# A nanobody against an archaeal protein-L-isoaspartate O-methyltransferase

The nanobody covers a patch of strands and adjoining loops on its target, an archaeal protein-L-isoaspartate O-methyltransferase. All structures and outcomes here are model predictions, untested by experiment.

Target: MESFNKKMSLINYLKNSGFIKTKKVEEALINVDRANFVLSQYLSEAYEDKPLPIGYGQTISAPSIVAYMTELLEVNEGNKILEIGTGSGYQTAILSYLVKEKGLIVSIERIKELSEMAYKNLERLGLHKNVKLIVGDGSLGYEEEKPYDRIIITAATPVVPKFINMQLKNNGIAILPLGTLEEQKLAIIRKDEFGNIELRYDISVIFVPLIGYEGFKFGKEETN

Starting nanobody: QVQLVESGGGLVQPGGSLRLSCAASGFSIDDYGVGWFRQDPGKEREFVAALLVKENIRAYADSVKGRFTISRDNAKNTLYLQMNNPKPEDTAVYYCARYRTSRVGYGPEYVDYWGQGTQVTVSS

Modelled complex:
């Protein structure tokens, strides 16, 4: 009763603030309950608009950022989506819900224990069946399932990863935080029907670093 | 030796146009991320636009999208910034930049070579 009221209050806030813009994203956030993706010690904070720790120096993103990035990604039923940074599986579950049974979410997490947590969270909600969880270096994308209709990266990168152009379909969209550990912008990449890429910087954000060959090294900025 | 030499700055009327050039030497602009930053006195350099030819990437700051266009002439090893419909807030020293990698990023901390700058003044 009280948690349902807190969830719906959060949803209304996100709508009124412009982070939720479409009915399908609203529906996904209502039906994919965030409480299933937070650590038990943070359950009382599950519906506050802030990031929460999930272990291993990682966080579940604030609901506003999850909603906003999902809206910018323009997800369609049947899409094949690459997600970098599975975390607890919350964003993964929202994407799984939106693409329906004909779609596929390929989600990469560097930390095995987080990938295992994400699987359990997805399975509990029955949202695991169209998800392929990979433990590995997400800064290289995932060649085996390319190309993707959409790419979303939920960890900061210092530069645009090389794989995005190679793995994103024409007419595709990629969303990623781009910058240093201290200053990042959400970058929106659109690939046109001819393969030309335009990148636009949007709001300021702060995400955990993407650790990997094409990302940050051990949580530090790559210097070359 | 890597050099970047800007030209084409000056006074322009609002709604007019101006084209900045950056002649590069000591490297091929096809091999690196290259771009334009601008700076007001006492402030940090602000990203304007970047180009990565090998990946067909063009990036723009939100404040200049639709008005400024980045391009290059590979035969002349020269980078351009076409400034259409400039506004008074576009008044700044404009710097040509090369990123230290063959990729583009946000902010000046990934730049390893700067030009000397060219002043653009948009009259009111």
């Amino acid at each position: 009763m009280e948690s349902f009221n807190k969830k719906m209050s959060l949803i209304n806030y996100l709508k009124n603030s412009g982070f939720i813009k479409t009915k399908k994203v609203e529906e996904a956030l209502i039906n994919v309950d965030r409480a299933n993706f937070v650590l038990s010690q943070y359950l009382s904070e599950a519906y506050e608009d802030k990031p929460l720790p999930i272990g291993y120096g990682q966080t579940i993103s604030a609901p506003s950022i999850v909603a906003y990035m999902t809206e910018l990604l323009e997800v369609n039923e049947g899409n094949k989506i690459l997600e970098i940074g599975t975390g607890s599986g919350y964003q993964t579950a929202i994407l799984s819900y939106l693409v329906k049974e004909k779609g596929l979410i390929v989600s990469i997490e560097r930390i095995k224990e987080l990938s295992e947590m994400a699987y359990k969270n997805l399975e509990r909600l029955g949202l695991h069946k169209n998800v392929k969880l990979i433990v590995g270096d997400g800064s290289l994308g995932y060649e085996e399932e390319k190309p993707y209709d959409r790419i979303i990266i939920t960890a900061a990168t210092p530069v645009v990863p090389k794989f995005i152009n190679m793995q994103l379909k024409n007419n595709g969209i990629a969303i990623l935080p781009l910058g240093t550990l201290e200053e990042q912008k959400l970058a929106i990449i659109r690939k046109d029907e001819f393969g030309n890429i335009e990148l636009r910087y949007d709001i300021s954000v702060i995400f955990v670093p993407l650790i990997g060959y094409e990302g940050f090294k051990f949580g530090k900025e790559e210097t070359n | 030796q890597v050099q970047l030499v800007e030209s084409g700055g000056g006074l322009v009327q609002p709604g007019g146009s101006l084209r900045l050039s950056c002649a590069a030497s000591g490297f091929s602009i096809d091999d690196y991320g290259v771009g334009w930053f601008r700076q007001d006195p006492g402030k940090e350099r602000e990203f304007v636009a970047a180009l990565l030819v090998k990946e067909n990437i063009r990036a723009y700051a939100d404040s200049v999208k639709g008005r400024f266009t980045i391009s290059r002439d590979n035969a002349k090893n020269t980078l351009y910034l076409q400034m259409n419909n400039p506004k008074p807030e576009d008044t700044a020293v404009y710097y040509c930049a090369r990123y230290r990698t063959s990729r583009v990023g946000y902010g000046p901390e990934y730049v390893d070579y700067w030009g000397q700058g060219t002043q653009v003044t948009v009259s009111s």

Numbering is sequential along each chain, not an antibody scheme. Mutated residues belong to the binder, and the partners they touch to the target. Each step is made from and compared with the reference, the best design so far.

## The CDR2 and CDR3 loops

Arg58 pairs backbones with target Ile197 and Leu199, Arg100 grazes Thr223, Arg103 salt-bridges Glu214, and Tyr110 hydrogen-bonds Glu221. Arg58→Met + Arg100→Tyr + Arg103→Trp + Tyr110→His: keep or toss?

Result: Toss; predicted binding worsens sharply. No reliable pose emerges. Losing the salt bridge may contribute, but no mutation can be singled out.

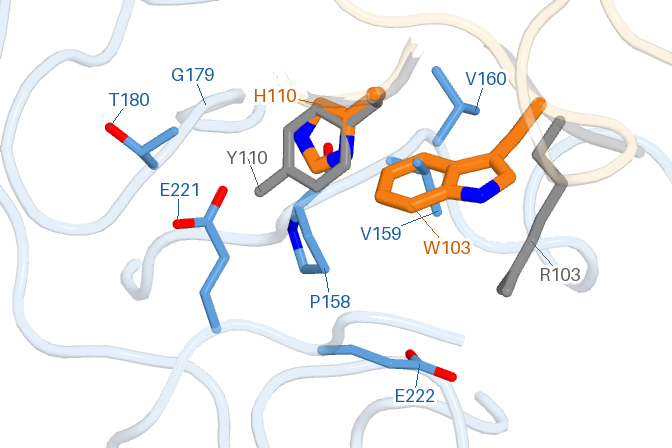
Arg103→Trp + Tyr110→His overlaid on the reference pose, with old side chains gray, new ones orange and target residues, including Val159 and Glu221, blue. Throughout, dashed lines are the polar contacts of just the one model drawn; only those that persist from model to model count as bonds in the text.

Ile57 rests on target Ile197, and Tyr110 on Pro158, Thr180 and Glu221. Would you expect Ile57→Leu + Tyr110→Asn to destabilise the complex?

Result: Yes, it is predicted to be greatly destabilised. The pose is uncertain, but asparagine probably cannot replace the ring's packing.

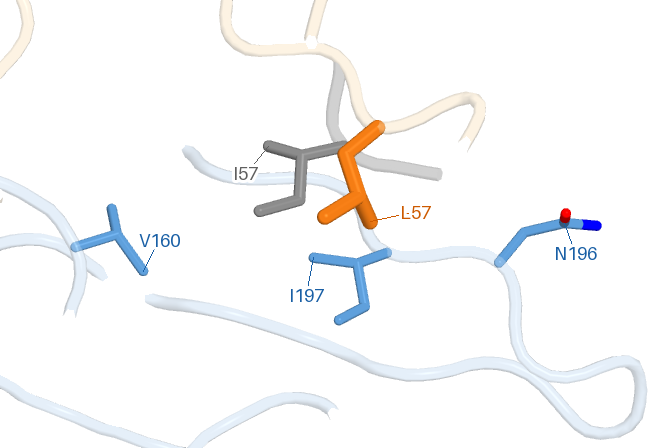
Ile57→Leu overlaid on the reference pose, near target Asn196 and Ile197.

Consider Thr101→Ser + Val104→Ile + Tyr106→Ile + Glu109→Ala. Thr101 grazes target Val159, Val104 pairs backbones with Val160, Tyr106 lies against Leu178, Glu183, Lys185 and Tyr201, and Glu109 meets Thr180. Does this raise, lower or preserve binding?

Result: It lowers predicted binding and leaves the placement unclear. Removing the aromatic ring at 106 is a plausible cause.

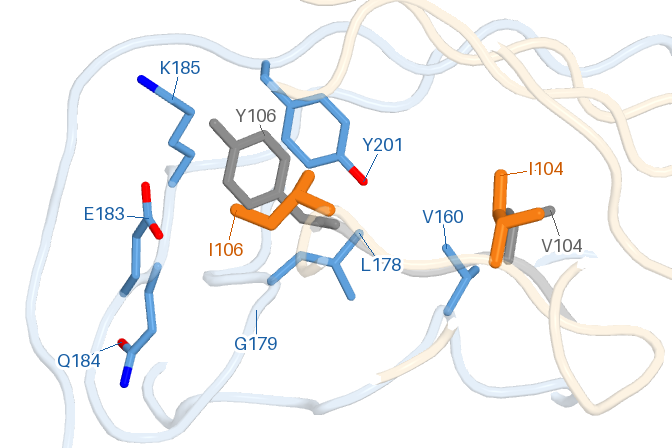
Tyr106→Ile + Val104→Ile beside target Val160, Leu178 and Tyr201.

Tyr106 leans on target Leu178 and Tyr201, and Tyr110 hydrogen-bonds Glu221. Tyr106→Trp + Tyr110→Phe: keep or toss?

Result: Toss; modelled binding is far worse, with no dependable pose. Both positions stay aromatic, so ring shape or the missing hydroxyl at 110 may matter.

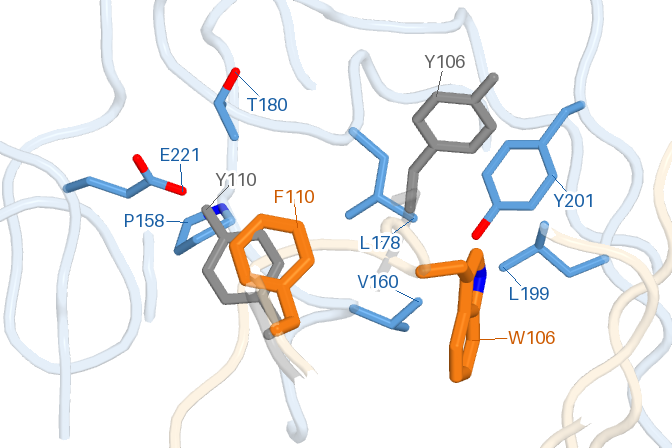
Tyr106→Trp + Tyr110→Phe overlaid on the reference pose, near target Tyr201 and Glu221.

## Around target Val160 and Tyr201

Leu52 has no steady partner, Ile57 touches target Ile197, Gly105's backbone hydrogen-bonds Tyr201, and Tyr106 sits against that same residue. Would you expect Leu52→Trp + Ile57→Val + Gly105→Ala + Tyr106→Phe to destabilise the complex?

Result: No, it is predicted to be stabilised, and this becomes the reference. Trp52 brushes Tyr201, while the others keep their partners. Binder Arg103 and Val104 gain contacts with target Val160, though Tyr110 loses its bond to Glu221. Alanine may stiffen the loop, but its effect is not isolated.

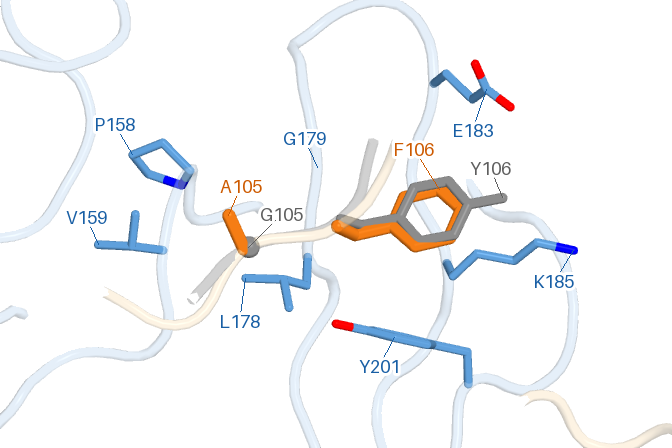
Tyr106→Phe + Gly105→Ala near target Leu178, Lys185 and Tyr201.

Consider Val104→Ile + Glu109→Ala. Val104 holds target Val160, while Glu109 touches Thr180 near the like-charged Glu183. Does binding rise, fall or hold?

Result: Predicted binding rises, and both mutations carry forward. Ile104 keeps the backbone bond and packing with Val160, and Ala109 only skims Thr180. Extra hydrophobic bulk or reduced repulsion may outweigh the loss of CDR2's backbone bonds to target Ile197.

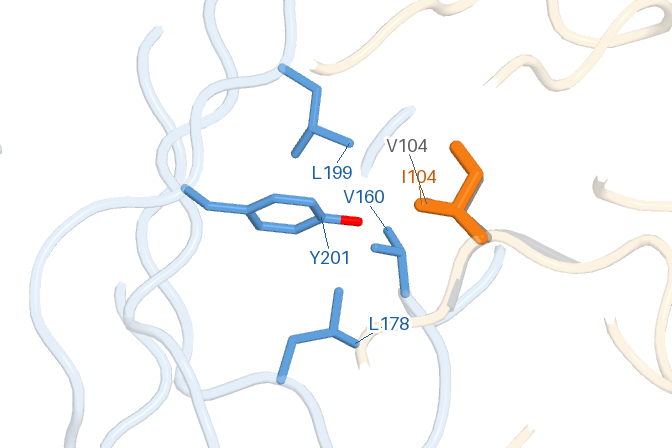
Val104→Ile among target Val160, Leu178, Leu199 and Tyr201.

Asn56 grazes target Ile197, while Arg103 lies along Val159 and Lys162, bonds to Val160's backbone and salt-bridges Glu214. Asn56→Tyr + Arg103→Leu: keep or toss?

Result: Toss; computed binding drops steeply, without a trustworthy pose. Leucine cannot make arginine's polar contacts, which may explain the loss.

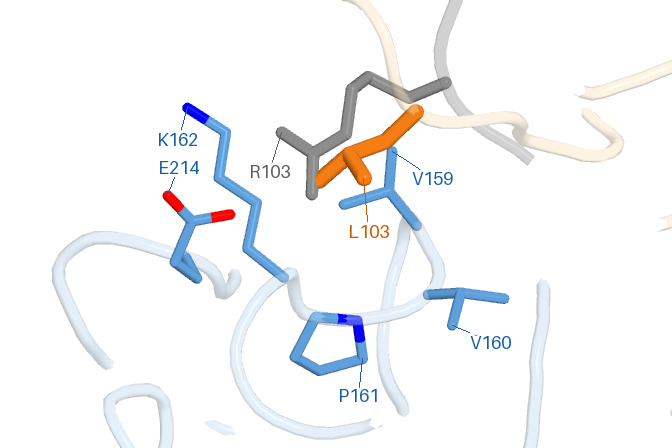
Arg103→Leu near target Val159, Lys162 and Glu214.

Ile104 holds target Val160, Phe106 meets Leu178 and Tyr201, Pro108 skims Glu183, and Tyr110 now hydrogen-bonds Gly179's backbone. Would you expect Ile104→Leu + Phe106→Leu + Pro108→Arg + Tyr110→Trp to destabilise the complex?

Result: Yes, severely, according to the prediction. The new contacts are unresolved; replacing a proline and several packed side chains may disturb the loop's fit.

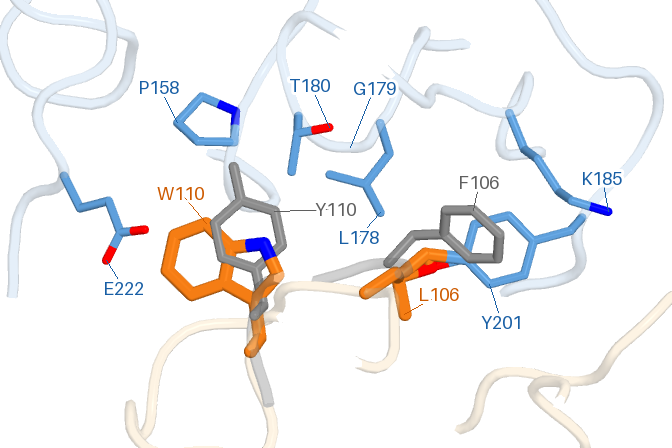
Tyr110→Trp + Phe106→Leu near target Pro158, Gly179 and Tyr201.

## CDR3 and the target's loops

Consider Ala109→Trp + Tyr110→Arg. Ala109 skims target Thr180, and Tyr110 covers Pro158, Gly179, Thr180 and Glu222. Does this raise, lower or preserve binding?

Result: It lowers predicted binding. Trp109 reaches Thr180 and Glu183, and Arg110 salt-bridges Glu222 and bonds to Pro158's backbone. These gains apparently do not repay the loss of tyrosine's fit at Gly179 and of some packing elsewhere.

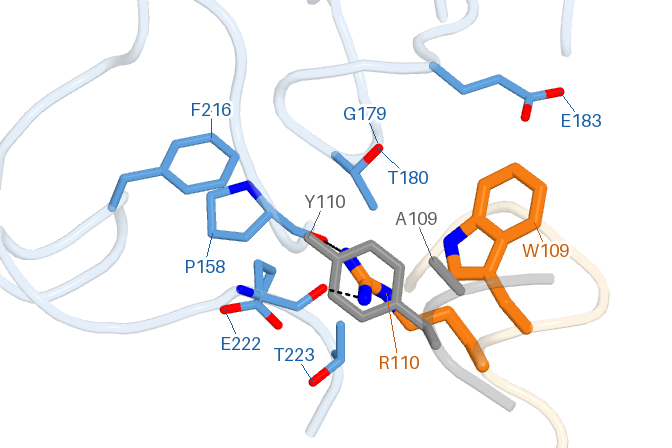
Tyr110→Arg + Ala109→Trp near target Thr180, Glu183 and Glu222.

Arg100 now salt-bridges target Glu222, and Ala105's backbone bonds to Tyr201. Arg100→His + Ala105→Phe: keep or toss?

Result: Toss; expected binding is much weaker, and the binder cannot be placed reliably. Crowding at 105 or a lost salt bridge could be responsible.

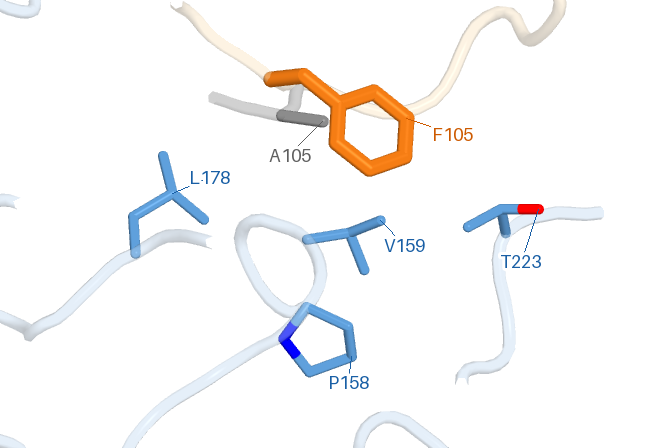
Ala105→Phe near target Pro158, Val159 and Leu178.

Phe106 rests on target Leu178 and Tyr201, and Tyr110 bonds to Gly179. Would you expect Phe106→Leu + Tyr110→Phe to destabilise the complex?

Result: Yes, a large destabilisation is predicted, with no settled pose. Losing the ring at 106, the hydroxyl at 110 or both is the likely reason.

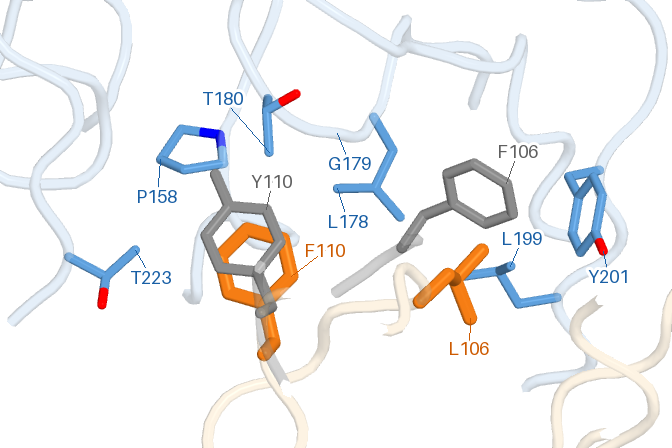
Phe106→Leu + Tyr110→Phe near target Leu178, Gly179 and Tyr201.

Consider Arg58→Ile + Thr101→Glu + Arg103→His + Tyr110→Arg. Arg58 grazes target Leu199 and Thr101 grazes Val159, while Arg103 engages Glu214 and Tyr110 engages Gly179. Does binding rise, fall or hold?

Result: Modelled binding falls sharply. The pose is unclear, but the well-connected positions 103 and 110 are the likeliest sources of the loss.

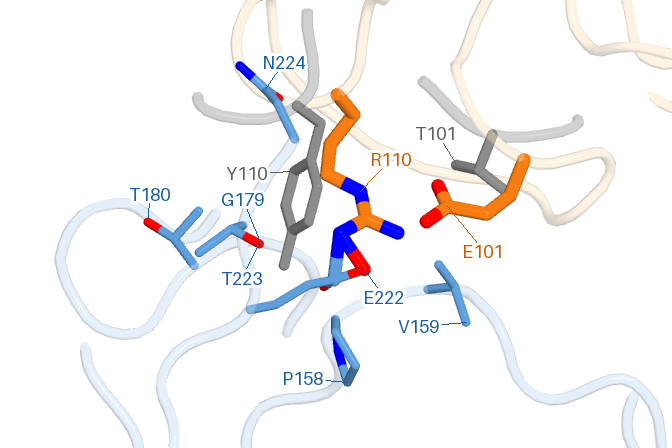
Tyr110→Arg + Thr101→Glu near target Val159, Gly179 and Glu222.

Arg58 lightly touches target Leu199, and Arg103 links Val160 and Glu214. Arg58→Lys + Arg103→Asn: keep or toss?

Result: Toss; predicted binding is far worse, and placement is uncertain. Lysine preserves the charge at 58, so suspicion falls on the short, neutral asparagine.

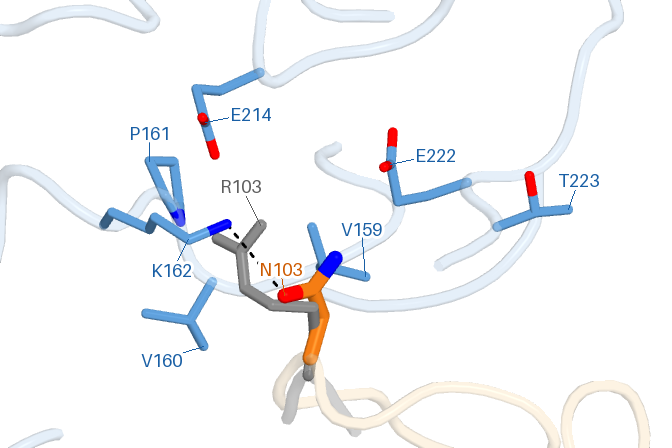
Arg103→Asn near target Val160, Lys162 and Glu214.

Arg100 pairs with target Glu222, and Tyr110 covers Pro158, Gly179 and Thr180. Would you expect Arg100→Ser + Tyr110→Thr to destabilise the complex?

Result: Yes, the modelled complex is less stable. Neither new residue keeps a steady target contact, probably because both are too short.

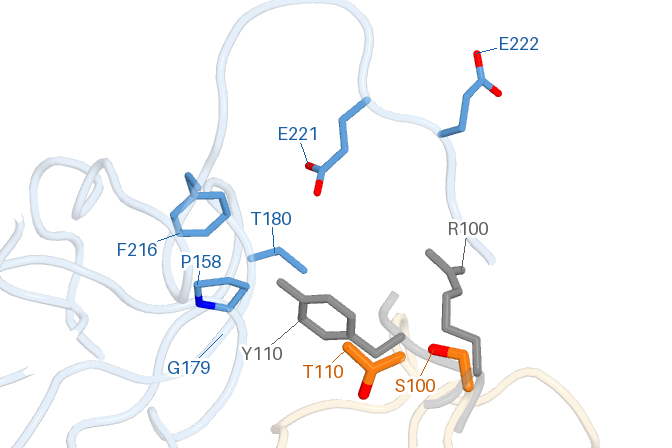
Tyr110→Thr + Arg100→Ser near target Pro158, Gly179 and Glu222.

## The middle of CDR3

Consider Thr101→Ser + Phe106→Trp. Thr101 brushes target Val159 and Asn224, and Phe106 lies against Leu178, Glu183, Lys185 and Tyr201. Does this raise, lower or preserve binding?

Result: It raises predicted binding, giving a new reference. Ser101 has no steady partner, while Trp106 keeps the old ones and adds Gln184. The broader ring probably helps, suggesting that its earlier loss came from the accompanying Tyr110→Phe or the different surrounding sequence.

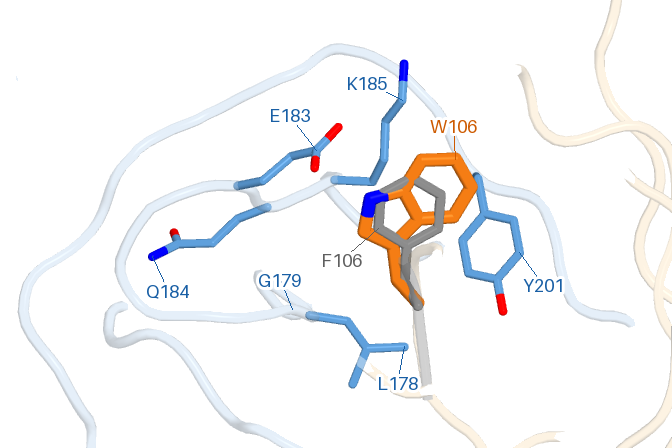
Phe106→Trp among target Leu178, Gln184, Lys185 and Tyr201.

Ile104 and Ala105 bond through their backbones to target Val160 and Tyr201, respectively. Ile104→Val + Ala105→Gly: keep or toss?

Result: Toss; predicted binding worsens greatly. Both positions keep their contacts, so these do not explain the drop. Elsewhere, binder Trp52 leaves target Leu199, while binder Arg58 regains backbone bonds. The removed methyl groups may fill space or restrain the loop.

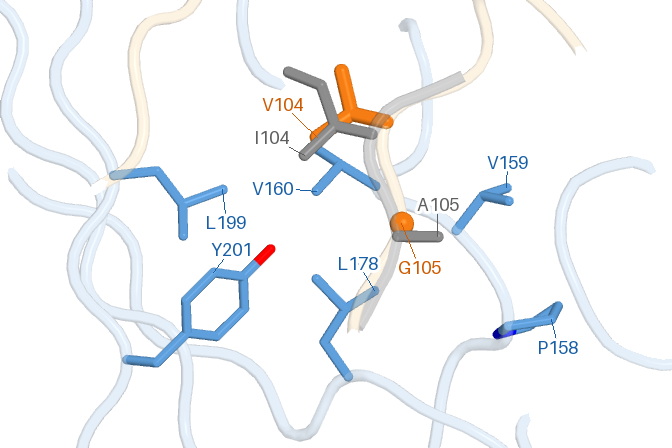
Ile104→Val + Ala105→Gly near target Val160, Leu178 and Tyr201.

## The whole interface

The best design carries Leu52→Trp + Ile57→Val + Thr101→Ser + Val104→Ile + Gly105→Ala + Tyr106→Trp + Glu109→Ala. It is predicted to bind far better than the start, with a confidently modelled interface.

Final nanobody: QVQLVESGGGLVQPGGSLRLSCAASGFSIDDYGVGWFRQDPGKEREFVAALWVKENVRAYADSVKGRFTISRDNAKNTLYLQMNNPKPEDTAVYYCARYRSSRIAWGPAYVDYWGQGTQVTVSS

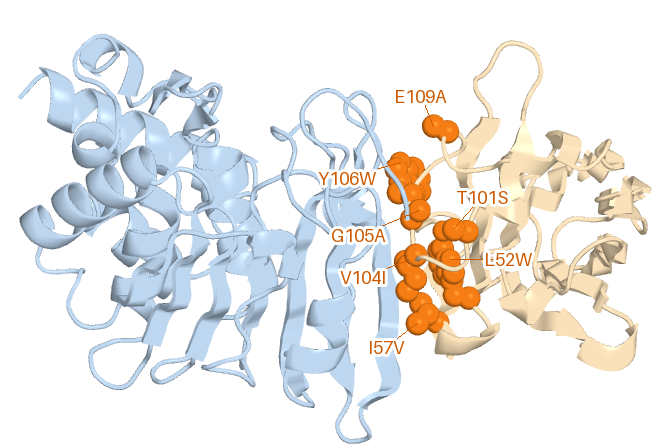
The final complex, with the target pale blue, the binder pale orange and side chains that differ from the start as orange spheres.

The predictions favor an interface carried by CDR3: arginine at 103 reaching target Glu214, isoleucine at 104 with alanine at 105 beside target Val160 and Tyr201, a large aromatic at 106 against target Leu178 and Tyr201, and tyrosine at 110 bonding to target Gly179. A small neutral residue suits 109. In support, the binder's hydrophobic Phe47, Trp52, Val57 and Ala59 cover target Ile197, Leu199 and Tyr201, and its Asp62 pairs with target Arg200.

They disfavor replacing binder Arg103 or Tyr110, putting an aliphatic residue at 106, or shrinking 104 and 105 together. Replacing Arg100 or adding a bulky ring at 105 also looks risky. Every step combines mutations, so each single-position preference remains an inference.